The target is a YheE family protein from the Terrabacteria group.

Target sequence: MIQHFNYKPLYANAQLPGWRLQFFYERQRYEAEYEKDGSIKWLTAPPSNEQKVKEMIHELMLFHVYE

Starting antibody Fv, with its heavy chain (HC) and light chain (LC) each numbered sequentially: VH: QVQLQQPGTELVNPGASLKMSCKTSGYEIAAFFMHWVKQTPGQGLEWIGAILPLLGHISYSQKFKGKATLTTDTSSSTAYMQLSSLTSEDSAVYYCARSSFRGLAYWGQGTSVTVSS VL: QIVLTQSPSSLAVSVGEKVTLSCKSSQSVLLSKFDLNGLAWYQQKSGRSPKLLLHWGSTRDSGVPDRFTGSGSGTDFTLTISSVKAEDLAVYYCQQHKSTLVTFGGGTKLEIK

All the structures and outcomes here are computed predictions, and none has been tested in the lab.

Would HC F32R/F33W with LC H97W be predicted to bind more weakly than the starting design, our first template, or more strongly?

Result: More weakly, most likely. In the template, HC Phe32 lies against the target's Glu55, Met56 and Glu59, HC Phe33 touches Glu59 and Phe63, and LC His97 makes a backbone hydrogen bond to Tyr66. The mutant has no reliable docked structure. Arginine may seem a natural partner for glutamates, but it could be a poor substitute for a ring resting on a helix.

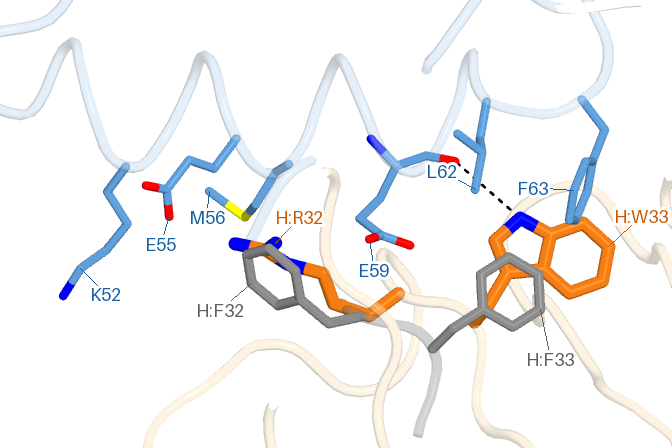
HC F32R/F33W near target Glu55, Met56, Glu59 and Phe63, with old side chains in gray, new ones in orange and target residues in blue. In every panel, a dashed line is a polar contact in that particular model; only those that persist from model to model count as bonds in the text.

Is predicted binding enhanced by HC S99W with LC T100S?

Result: No, diminished. HC Ser99 hydrogen-bonds to the target's Glu59, while LC Thr100 only grazes Phe63. The mutant's placement is uncertain, though a bulky tryptophan could plausibly crowd the space where the serine sits.

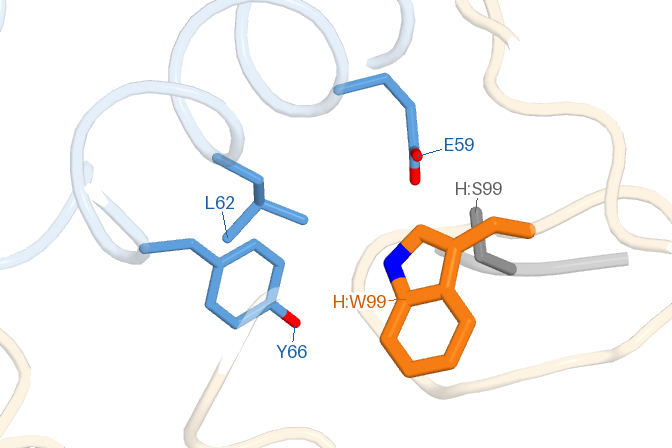
HC S99W beside target Glu59, Leu62 and Tyr66.

How does modelled binding shift, if at all, with HC F33I/L54E and LC K33W?

Result: It shifts sharply downward. The swaps take HC Phe33's ring away from target Phe63, put a charge where HC Leu54 meets the hydrophobic Met1 and Leu60, and enlarge LC Lys33, which has only glancing contacts. Any of these might hurt, and no dependable structure emerges to separate them.

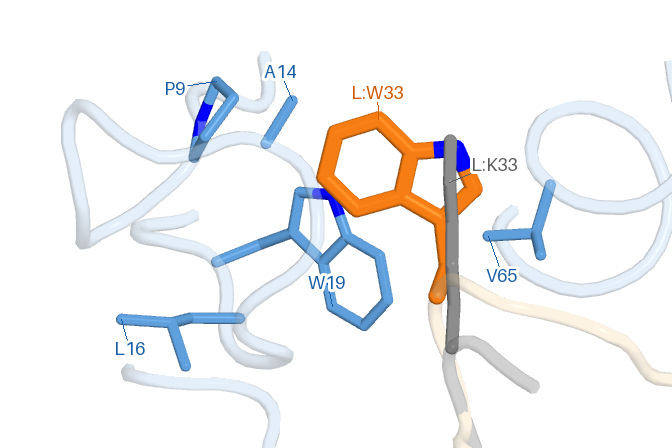
LC K33W near target Ala14, Leu16, Trp19 and Val65.

What impact does LC L36S have on predicted binding strength?

Result: It is essentially unaffected. Neither leucine nor serine keeps a steady contact with the target here. Nearby LC Phe34 loses touch with target Trp19 at no evident cost. The template stays as it is.

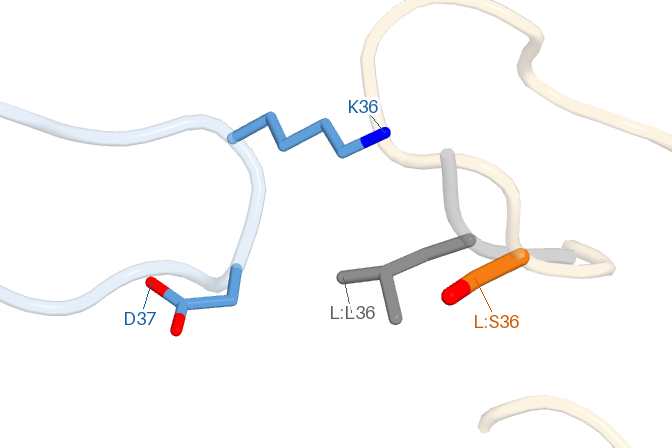
LC L36S near target Lys36 and Asp37.

Would HC E28I with LC D35W/K98W be expected to bind more weakly than the template, or more strongly?

Result: More weakly, most likely. HC Glu28 rests on the target's Met1, while LC Asp35 and Lys98 just brush Lys36 and Tyr66, respectively. All three swaps trade charge for hydrophobic surface, which tends to pay only where it can be buried. The mutant's position is too uncertain to tell whether that is the problem.

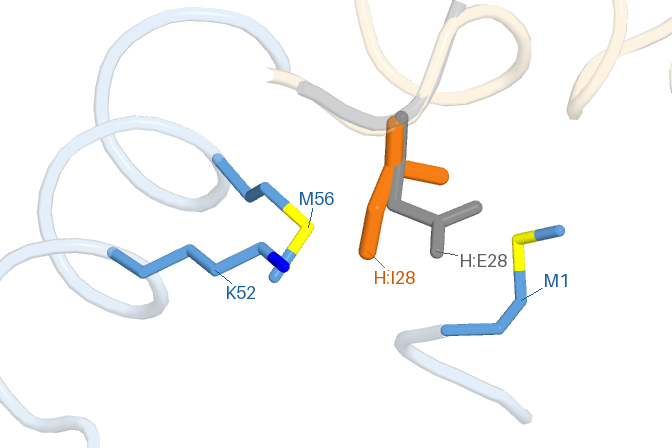
HC E28I near target Met1, Lys52 and Met56.

Does HC F33Y with LC L31R enhance computed binding?

Result: No, it diminishes it. HC Phe33 gains a hydroxyl beside target Glu59 and Phe63, and LC Leu31, which leans on Tyr66, becomes charged. No clear binding mode is found. Both sites may prefer nonpolar side chains, but either swap alone could be responsible.

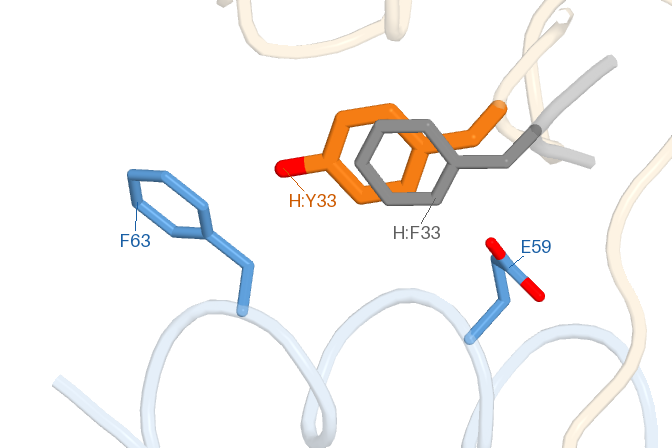
HC F33Y beside target Glu59 and Phe63.

Which way, if any, does predicted binding move with HC F32R/F33Y and LC L31Q?

Result: It moves far downward. Both HC phenylalanines on the target helix change, and LC Leu31 turns polar next to target Tyr66. The complex again cannot be modelled with confidence. The steeper fall than in the last mutant could reflect the loss of HC Phe32, although LC position 31 also differs.

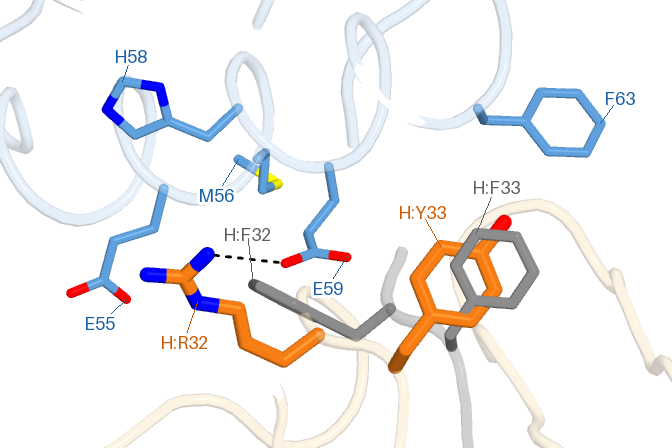
HC F32R/F33Y near target Glu55, Met56, Glu59 and Phe63.

What do HC L52F and LC L31V/F34M do to modelled binding strength?

Result: It increases. HC Leu52 has no lasting contact, whereas phenylalanine reaches the target's Glu59, Leu60 and Phe63. LC Val31 keeps the contact with Tyr66. LC Met34 holds on to Val65 but gives up the old ring's contacts with Trp19 and Lys36. Fuller coverage of the helix is an appealing explanation, though no swap is tested alone. All three go into the template.

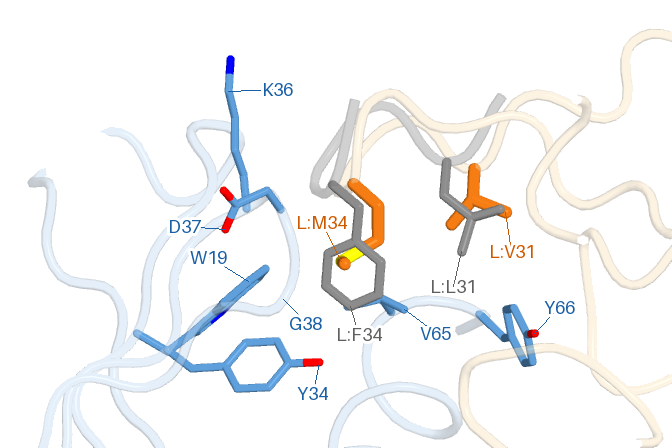
LC F34M/L31V near target Trp19, Lys36, Val65 and Tyr66.

Would LC H97R be predicted to bind more weakly than this new template, or more strongly?

Result: More strongly, most likely. LC His97 now hydrogen-bonds to target Tyr66 through both backbone and side chain, and arginine keeps only a side-chain bond. The gain belongs to this single swap, but the contacts do not explain it. LC Arg97 is carried forward.

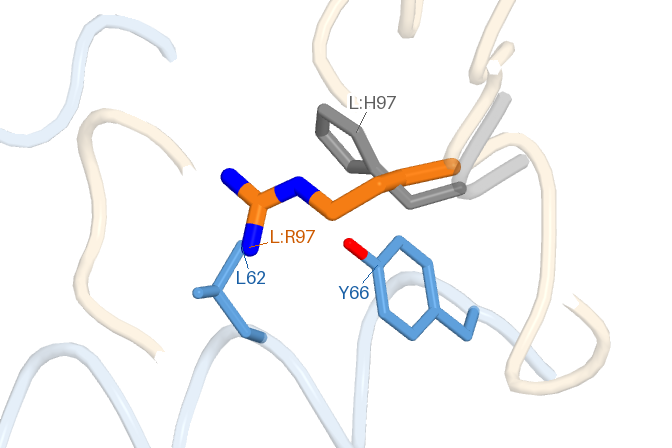
LC H97R beside target Leu62 and Tyr66.

Is binding expected to be enhanced by LC D35A/S99G?

Result: Yes, enhanced. Alanine gives up the salt bridge that LC Asp35 makes with target Lys36 in this template. Where LC Ser99 only skims Tyr66, glycine forms a backbone-to-backbone hydrogen bond with it, perhaps because the more flexible loop can settle closer.

Elsewhere, HC Ala30 meets target Met1, HC Phe101 leaves Gly38 and gains Tyr66, and LC Lys33 bonds to the backbone of Ala14. LC Lys33 and Met34 both lose Val65. The two swaps join the template.

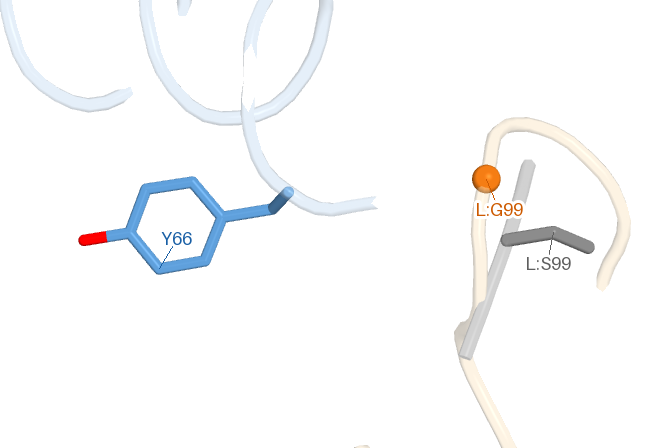
LC S99G beside target Tyr66.

How does computed binding shift, if at all, with LC S32K/G99S/T100W?

Result: It hardly shifts. LC Lys32 just reaches target Glu67, where serine had no steady contact. LC Ser99 touches Tyr66 without the backbone bond, and LC Trp100 lies against Phe63, as threonine does. HC Phe101 loses target Leu62, and LC Lys33 loses Gln15 and Pro17. Gains and losses may cancel, or these contacts may matter little. The template is unchanged.

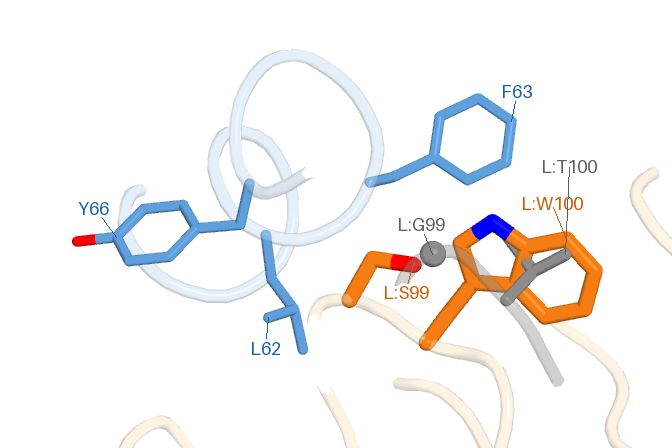
LC G99S/T100W near target Leu62, Phe63 and Tyr66.

What is the predicted impact of HC S99G on binding strength?

Result: It stays about the same. Glycine drops the hydrogen bond from HC Ser99 to target Glu59 and is left with a faint contact, so that bond appears dispensable. This suggests that any harm from tryptophan here came from its bulk. The template keeps serine.

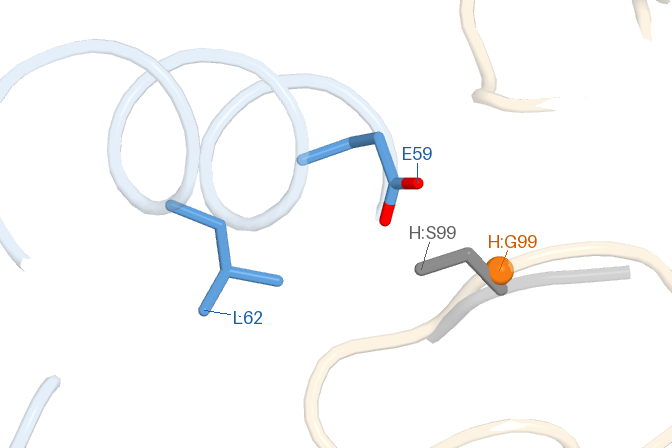
HC S99G near target Glu59 and Leu62.

Would HC F32R/F33N/H57F be expected to bind more weakly than the template, or more strongly?

Result: Much more weakly, most likely. HC Phe32 covers target Glu55, Met56 and Glu59. HC Phe33 makes a backbone hydrogen bond to Glu59 and, like HC His57, contacts Phe63. The mutant yields no trustworthy complex. A new phenylalanine at 57 seemingly cannot make up for two polar replacements on the helix, and may be unhelpful itself.

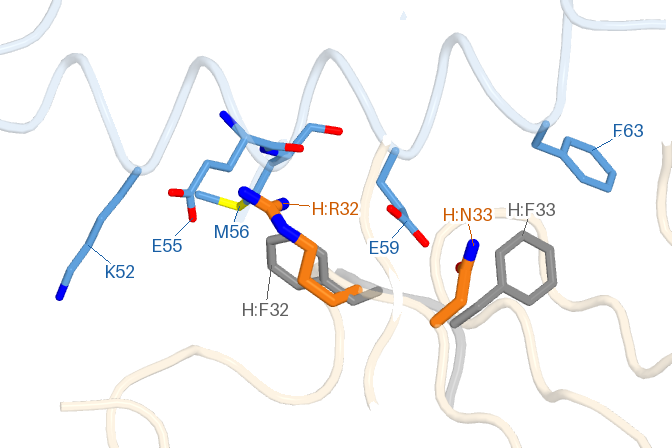
HC F32R/F33N, laid onto the template's pose, near target Glu55, Met56, Glu59 and Phe63.

Is modelled binding enhanced by HC S99G with LC T100W?

Result: No, diminished. HC Gly99 again loses the bond to target Glu59. LC Trp100 keeps the contact with Phe63 and adds a hydrogen bond to its backbone, while HC Arg98 gains a salt bridge to Glu55. However, HC Ala30 leaves target Met1, and LC Lys33 lets go of Ala14 and Gln15.

Since HC S99G alone is neutral, suspicion falls on the tryptophan or the pairing. LC Trp100 was tolerated alongside other swaps, so its effect probably depends on context.

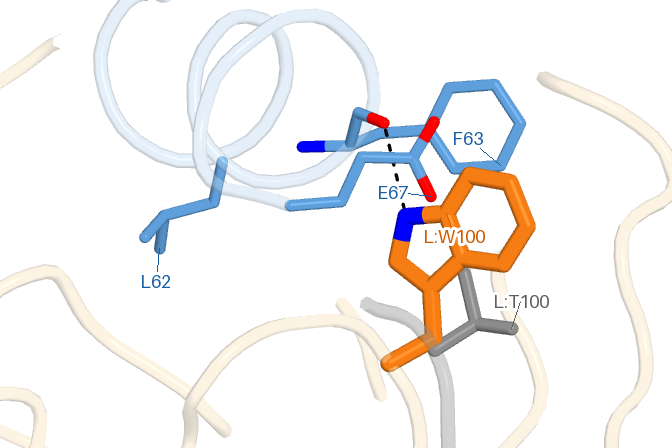
LC T100W near target Leu62, Phe63 and Glu67.

Does predicted binding shift with LC A35D, and if so, how?

Result: It doesn't shift appreciably. Like alanine, the restored aspartate makes only slight contact with target Lys36, and the salt bridge does not return. HC Ala30 also loses target Met1. This points to LC S99G as the likelier source of the earlier paired gain, although the mutant that restored LC Ser99 among other swaps held level. The template keeps alanine.

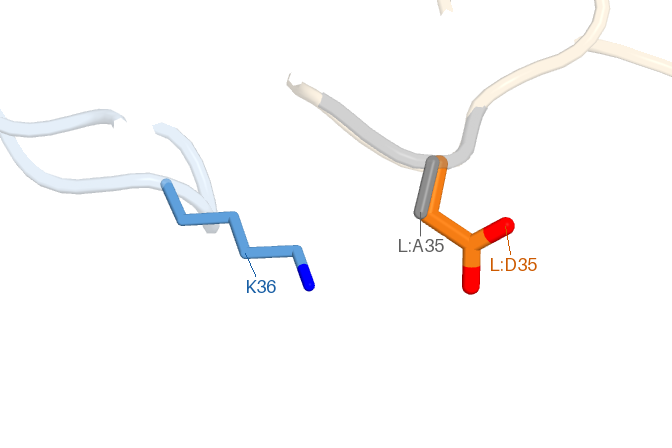
LC A35D beside target Lys36.

What effect does HC F32N/F52Y/F101Y have on computed binding strength?

Result: It decreases. HC Asn32 keeps target Glu59 but loses Glu55 and Met56. HC Tyr52 retains Glu59 and Leu60, adding Phe63 and a hydrogen bond to the Leu60 backbone. HC Tyr101 keeps His58 and Tyr66 but loses Leu62. Further off, HC Leu54 gains target Leu60, while LC Lys33 loses Ala14, Gln15 and Pro17. The lost packing may outweigh the additions, though no one swap can be blamed.

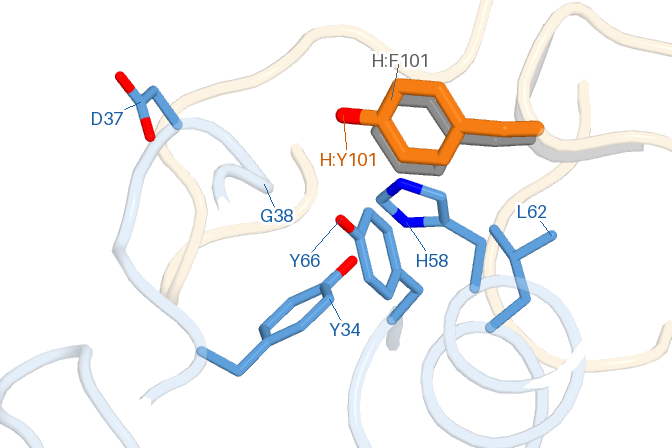
HC F101Y near target His58, Leu62 and Tyr66.

The best design overall carries HC L52F and LC L31V/F34M/D35A/H97R/S99G. It is predicted to bind far better than the starting design, with a confidently modelled interface.

Final sequence: VH: QVQLQQPGTELVNPGASLKMSCKTSGYEIAAFFMHWVKQTPGQGLEWIGAIFPLLGHISYSQKFKGKATLTTDTSSSTAYMQLSSLTSEDSAVYYCARSSFRGLAYWGQGTSVTVSS VL: QIVLTQSPSSLAVSVGEKVTLSCKSSQSVLVSKMALNGLAWYQQKSGRSPKLLLHWGSTRDSGVPDRFTGSGSGTDFTLTISSVKAEDLAVYYCQQRKGTLVTFGGGTKLEIK

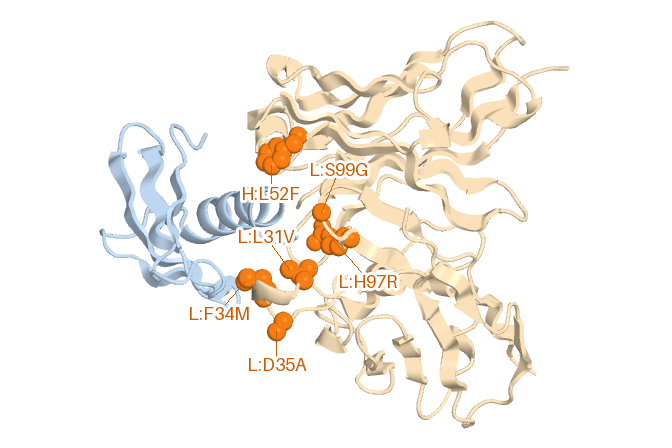
The final complex, with the target in pale blue, the binder in pale orange and side chains that differ from the start as orange spheres.

So what does this target want? The predictions favor hydrophobic, largely aromatic cover for its helix from Glu55 to Phe63. HC Phe32, Phe33, Phe52 and Phe101 supply it, helped by HC Leu55 and His57, while HC Leu54 reaches target Met1.

Around target Tyr66, they favor a compact nonpolar residue at LC 31 and a glycine at LC 99 that pairs backbone with backbone. Arginine is preferred at LC 97, though it has no steady contact in the final model. LC Lys33 and Met34 engage the target's stretch from Ala14 to Trp19. LC 35 and 36 tolerate the swaps tried singly, and HC 99 accepts serine or glycine.

The predictions argue against replacing HC Phe32 or Phe33, since every mutant that does so fares worse, albeit always with other swaps present. They also discourage putting polar groups on hydrophobic contacts or adding tryptophan simply for bulk. An extra hydrogen bond or salt bridge does not by itself signal better predicted binding, especially when packing is lost elsewhere.